Our starting design is a nanobody modelled against GrlR, a negative regulator of type III secretion, from Rhizomicrobium palustre. It lies across several of the target's strands and the loop beside them. Every structure and every verdict on binding here comes from computation, not experiment.

The target sequence is: MRDGLYRSWFKGPFAQGSSAIILLDGKAASSDPGHSYIGSFTDVDGHLHAEVQAKRHTGLRFPGAVADLDEFTIICDGPSTQESATLKGFIPEVPGVALEIRLSWVDEV

The starting nanobody is: EVQLVESGGGVVQPGGSLRLSCAASGSISSRVHPAWYRQAPGKQRELVALITSTGSTSSADSVKGRFTISRVNAKDTVYLQMNSLRPEDTALYYCYMFRFADDLSPDYWGQGTLVTVSS

Folding the sequences together gives this model.
Amino acid sequence: MRDGLYRSWFKGPFAQGSSAIILLDGKAASSDPGHSYIGSFTDVDGHLHAEVQAKRHTGLRFPGAVADLDEFTIICDGPSTQESATLKGFIPEVPGVALEIRLSWVDEV
Amino acid sequence: EVQLVESGGGVVQPGGSLRLSCAASGSISSRVHPAWYRQAPGKQRELVALITSTGSTSSADSVKGRFTISRVNAKDTVYLQMNSLRPEDTALYYCYMFRFADDLSPDYWGQGTLVTVSS
């Protein structure tokens, strides 16, 4: 995975959507209206592994088993190229929540 | 097709120690993320500790410094070392294994092993 700005698409049991993610120097960063997402990634032999901490940054609480948490963890793994990845993820704090995440490179940062 | 078997639970006094084990009864990919969960009566199941396939570990705040998750290299065995046990640690403890995207098998729960901390 080259460094840069990525478009992400995600699908979980309760929602799907897209966002922007920055991958830079082994760090991953993103935000949505409820949480910031700061983590690390490794890419070895076409396999991307990421460990991300989500932290609430708003006083508003959104309904849902994940969206109502102040903090949670996302662990994701999957095949990667230089400019894309297809990942499966999970949230250990909420067992049974499985995520699909797809990354596509957009631009340099 | 793959079953997880927890063991090592029992009755122990406050301040005591126990070591839980989780073994798979079939072939398991080395690309899993083992975890321990616990559930006390009338409460929700909660994460206790996680070890990722890369060796990173994390644990719940309530057990930090007291519980340690580990795994044996090239084995499908995961351990939870529990020290300085407290009555609030009384629960049914479950092993769980999260999988990579290229695994076809579903996530796995064991049957659980009971830990009772009482004087």

Numbering runs sequentially along each chain, without an antibody scheme. The binder's His33, Leu50 and Phe98 cover a hydrophobic patch made by the target's Ile75, Phe90 and Pro92. In CDR2, Thr52, Thr54 and Ser56 hydrogen-bond to the target's Glu51, while CDR3's Phe100 rests against the target's Asp77. Mutations are always in the binder, and the best design so far is the template.

We begin with S53L+S56V+F98V+F100V, and my prediction is that it weakens binding. No reliable pose emerges. Valine cannot keep Ser56's hydrogen bond to the target's Glu51, and shrinking both phenylalanines probably leaves gaps over its Phe90, Pro92 and Asp77.

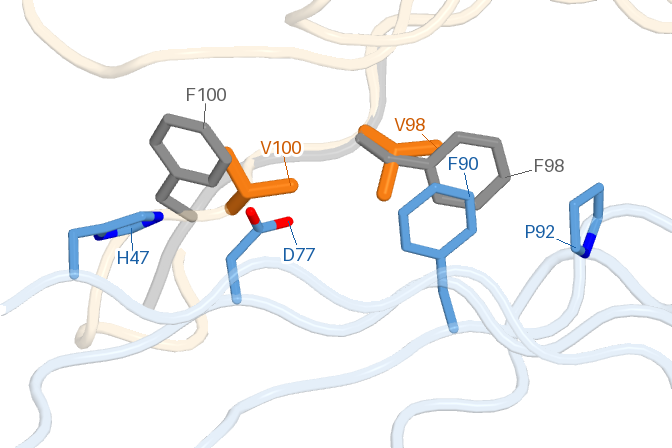
F100V and F98V are overlaid on the earlier pose near target His47, Asp77, Phe90 and Pro92, with old side chains gray, new ones orange and target residues blue. In every panel, a dashed line is a polar contact in that particular model; the description keeps to bonds found in a majority of the models.

Carrying F98I+F100Q+A101W, the modelled complex appears less stable than the template. The same aromatic rings go, and a bulky tryptophan replaces the alanine touching the target's Lys88. With the pose uncertain, I can't separate lost packing from crowding.

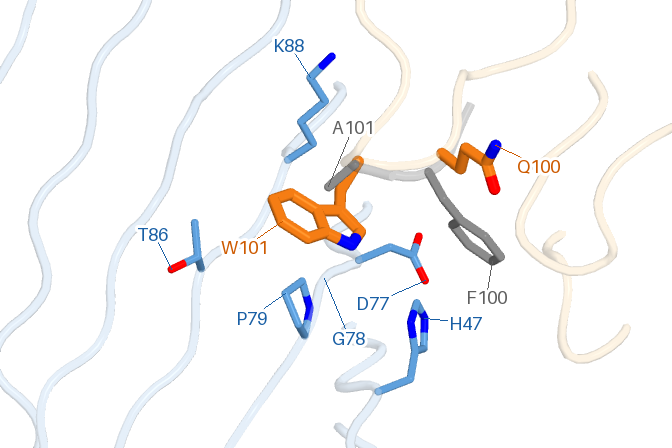
A101W and F100Q are shown near target His47, Asp77 and Lys88.

If we apply T54W+F98P, binding is expected to go down, and the model cannot place this candidate with confidence. Thr54's hydrogen bond to the target's Glu51 is given up, and proline may both distort CDR3 and uncover the target's Phe90.

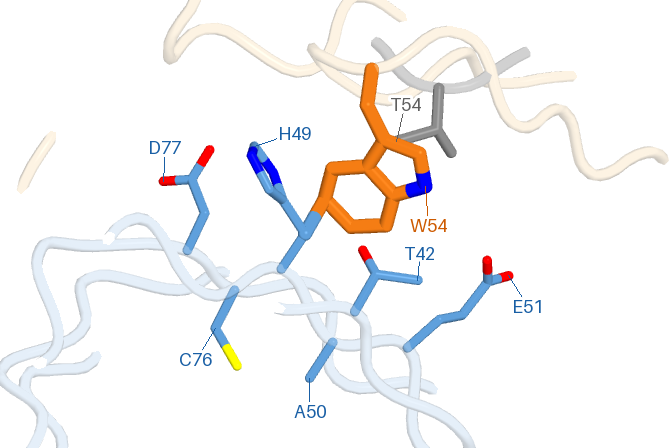
T54W is shown near target Thr42, His49 and Glu51.

My prediction is that T54Q+S58K+F98W greatly strengthens binding. Gln54 keeps contact with the target's His49 but drops the bond to Glu51, and Lys58 reaches the target's Thr73, where serine had no steady partner. Trp98 leaves the target's Pro92 but stays on Phe90, where its broader ring may bury more surface. The mutations share the credit, and this becomes the template.

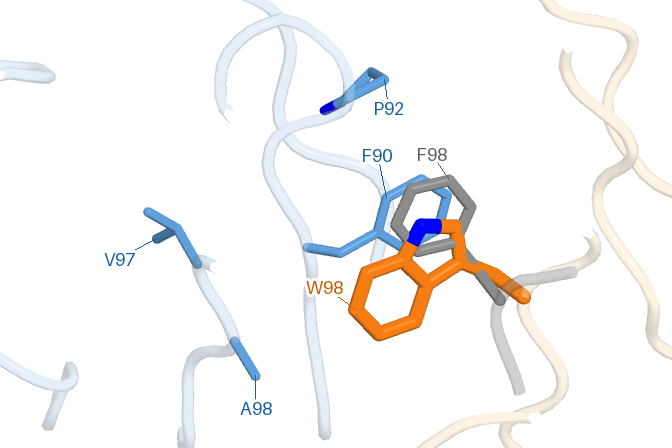
F98W is shown beside target Phe90, Pro92, Val97 and Ala98.

With T52H+Q54L, the complex is predicted to be far less stable, and its pose is unresolved. Thr52 both touched and hydrogen-bonded to the target's Glu51, so a histidine ring may be too large there. Leucine also removes the polar amide near the target's His49.

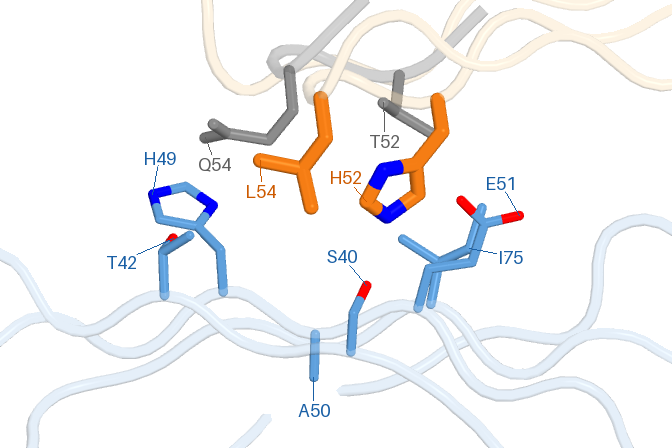
T52H and Q54L are shown near target His49, Glu51 and Ile75.

Apply R31K+S53T+S56G+D107E, and predicted binding goes up. Lys31 gives up arginine's hydrogen bond to the target's His47, Gly56 gives up serine's to Glu51, and Thr53 still only grazes the target's His49. However, the longer Glu107 bonds to the backbone of the target's Gly96, and the binder's Tyr96 now meets the target's Phe90. Those gains plausibly outweigh the losses, and we carry all four mutations forward.

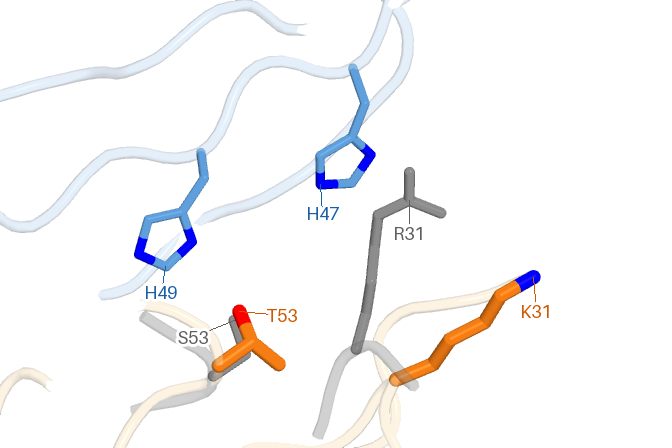
R31K and S53T are shown near target His47 and His49.

I expect from the model that L50G+T52L+F100W weakens binding sharply. No convincing pose remains. Glycine removes Leu50's cover over the target's Phe90 and Pro92, leucine cannot hydrogen-bond to its Glu51, and tryptophan may crowd its His47 and Asp77.

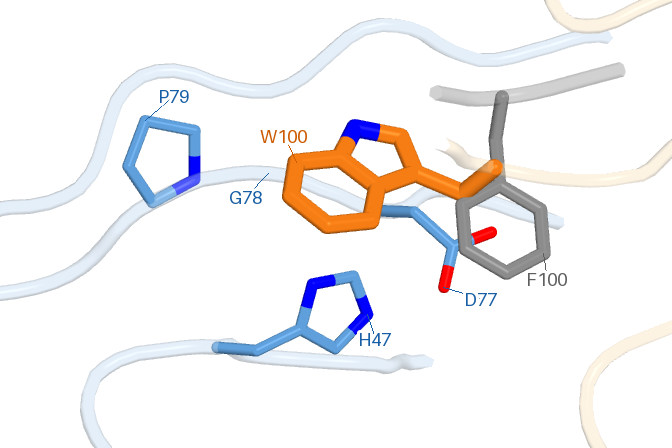
F100W is shown near target His47, Asp77, Gly78 and Pro79.

Carrying Y96S+E107R, the modelled complex looks far less stable and has no dependable pose. Serine lacks the ring that met the target's Phe90, and arginine's side chain cannot accept a hydrogen bond from the target's Gly96 backbone as glutamate can. Either could matter.

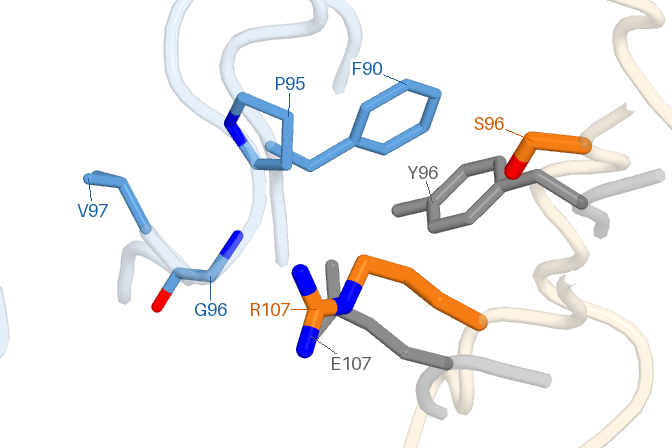
E107R and Y96S are shown near target Phe90, Pro95 and Gly96.

If we make W98Y+E107Q, computed binding falls. Tyr98 still covers the target's Gly89 and Phe90, but misses the target's Ala98, which tryptophan reaches in the template. Gln107 merely brushes the target's loop and loses the Gly96 hydrogen bond, suggesting that even conservative swaps have a cost here.

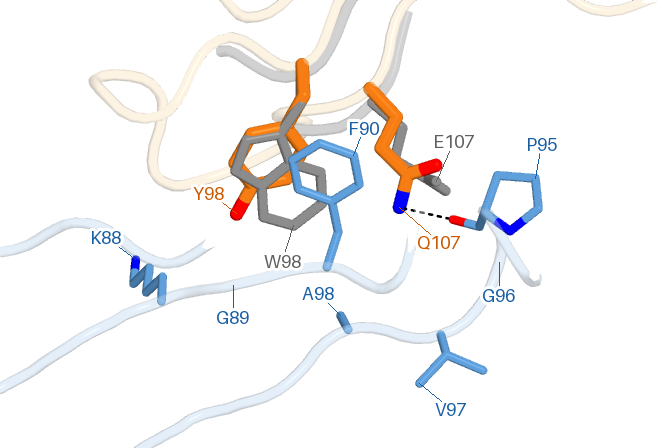
W98Y and E107Q are shown near target Gly89, Phe90, Gly96 and Ala98.

My prediction for L50Y+T52N+Q54N is much weaker binding, with the pose left in doubt. Tyrosine adds bulk over the target's Phe90 and Pro92, while the asparagines change the shape and reach of the side chains facing its Glu51 and His49. Being polar may not be enough at these positions.

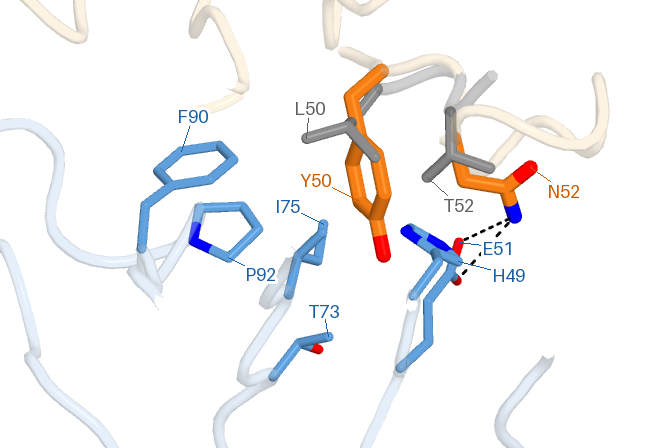
L50Y and T52N are shown near target Glu51, Ile75, Phe90 and Pro92.

With F100G+D103P, the complex is computed to be far less stable. Glycine cannot replace Phe100's packing against the target's His47 and Asp77, and Pro103 loses a marginal contact with its Lys88. The interface shifts: the binder's Trp98 gains the target's Ile75 and Cys76, and Ala101's backbone bonds to the target's Asp77. But the binder's Leu50 leaves Phe90, Trp98 leaves Ala98, and Glu107 loses its hydrogen bond, so the new contacts apparently fail to compensate.

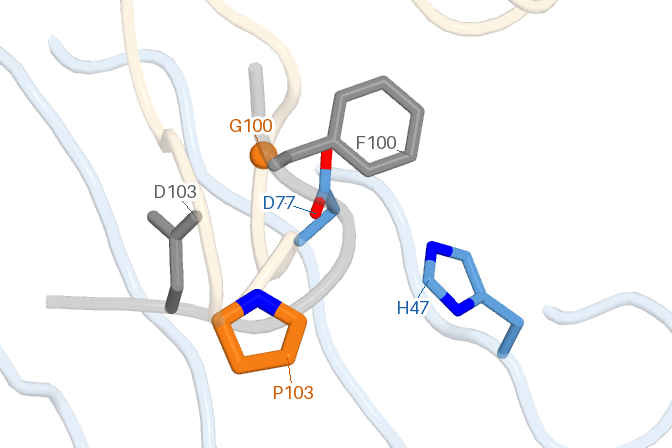
F100G and D103P are shown with target His47 and Asp77.

Introduce G56E+F100L, and binding is predicted to drop steeply. The model finds no trustworthy placement. Glu56 would put a negative charge beside the target's Glu51, and leucine lacks the flat ring that lay against its His47 and Asp77.

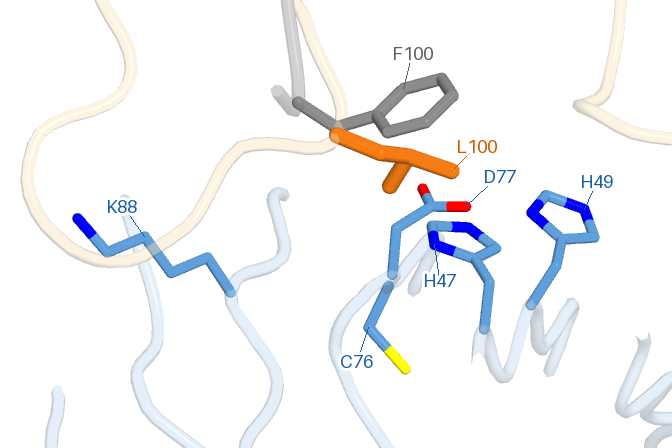
F100L is overlaid on the earlier pose near target His47, Asp77 and Lys88.

My prediction is that T53S+G56S strengthens binding. Both mutations restore starting residues. Position 53 only skims the target's His49 either way, whereas Ser56 regains its hydrogen bond to the target's Glu51, the likelier source of the gain. This is our new template, and a reminder that a successful group of mutations can hide an unhelpful one.

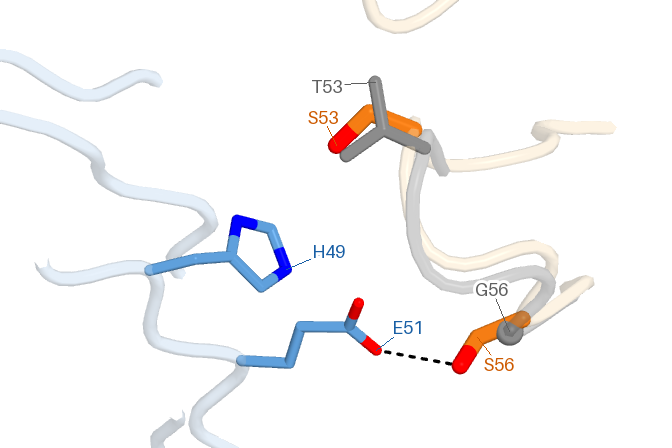
G56S and T53S are shown beside target His49 and Glu51.

Carrying S56K+Y96F+D103Y, the modelled complex appears less stable. Lysine might seem a natural partner for the target's Glu51, yet it hardly makes contact, and serine's hydrogen bond is gone. Phe96 keeps the target's Phe90, and Tyr103 only brushes its Lys88. Packing shifts elsewhere in both directions, but the lost bond is the simplest explanation.

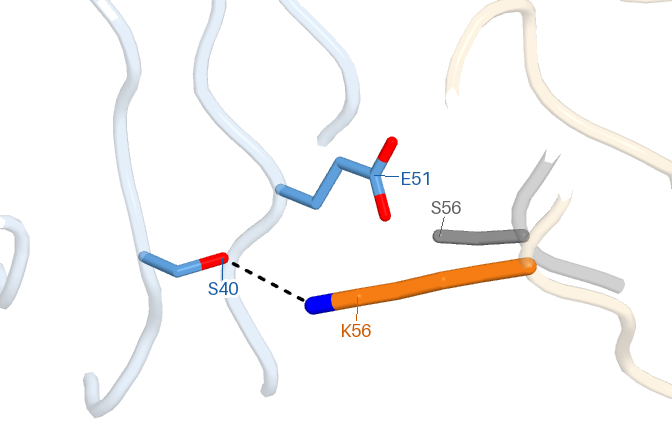
S56K is shown near target Ser40 and Glu51.

If we apply S56I+W98Y+F100H, predicted binding goes down a long way. Ile56 touches the target's Glu51 without hydrogen bonding. Tyr98 gains a bond to the target's Gly89 backbone but loses its Lys88 and Ala98, and His100 trades the target's His47 and Asp77 for Lys88. The added bond does not seem to repay these losses.

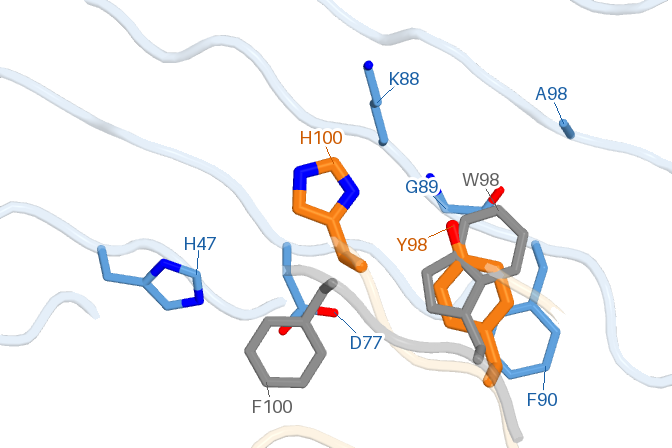
W98Y and F100H are shown near target Asp77, Lys88, Gly89 and Phe90.

I predict that L50Y+Y96A+D103Y weakens binding greatly. Tyr50 keeps the target's Ile75 and Pro92 but exchanges Phe90 for Thr73, and the binder's Ala96 also loses Phe90. Tyr103 does settle against the target's Lys88, but uncovering Phe90 probably costs more.

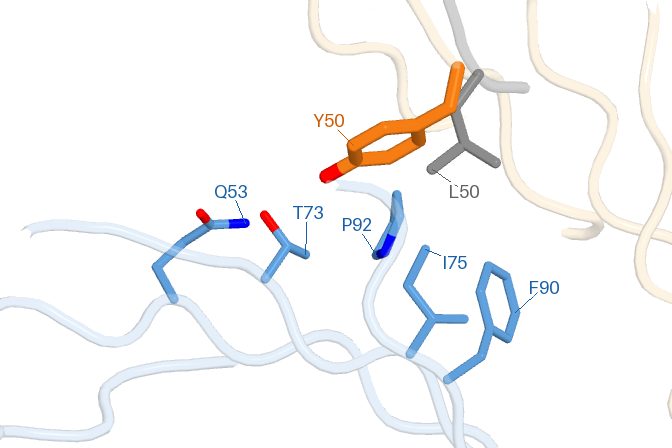
L50Y is shown near target Thr73, Ile75, Phe90 and Pro92.

With Q54G+S56Y+D103R, the predicted complex is far less stable and its pose unclear. Glycine removes the side chain resting on the target's His49, tyrosine may be too bulky beside its Glu51, and arginine brings positive charge near its Lys88.

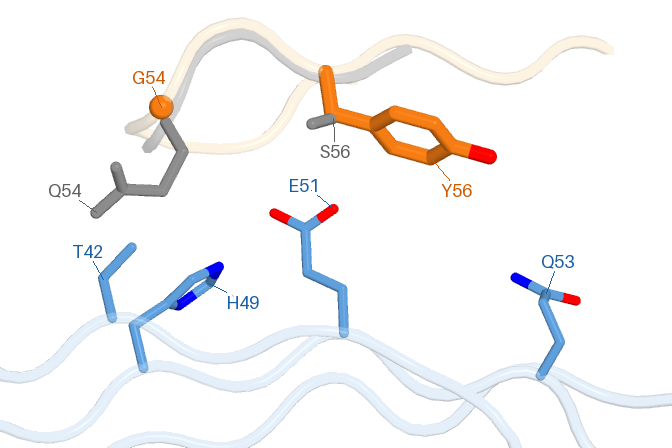
S56Y and Q54G are overlaid on the earlier pose near target His49, Glu51 and Gln53.

The best design overall is therefore the template left by T53S+G56S. It differs from the start by R31K+T54Q+S58K+F98W+D107E and is predicted to bind far better, with a confidently modelled interface in which Lys58 forms a salt bridge to the target's Glu93.

Its sequence is: EVQLVESGGGVVQPGGSLRLSCAASGSISSKVHPAWYRQAPGKQRELVALITSQGSTKSADSVKGRFTISRVNAKDTVYLQMNSLRPEDTALYYCYMWRFADDLSPEYWGQGTLVTVSS

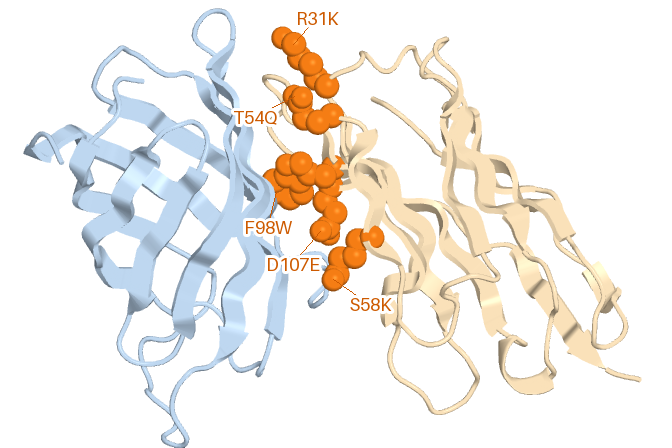
The final complex is shown with the target pale blue, the binder pale orange and side chains that differ from the start as orange spheres.

So what does this target want? The predictions favor close cover of its Ile75, Phe90 and Pro92 patch, with leucine at binder position 50, an aromatic ring at 96 and tryptophan at 98. The binder's His33, Tyr37, Leu47 and Trp109 also line this patch and the adjoining loop, though none was varied. The target's Glu51 is best served by small hydroxyl side chains, Thr52 and Ser56. Around the edge, the models favor Gln54 against the target's His49, Lys58 near its Glu93, Phe100 against its His47 and Asp77, and Glu107 reaching its Gly96 backbone.

They argue against bulky or charged residues beside the target's Glu51, against uncovering its Phe90, and against replacing the binder's Phe100 or Trp98. Because every candidate combined mutations, these preferences are inferences from groups of changes.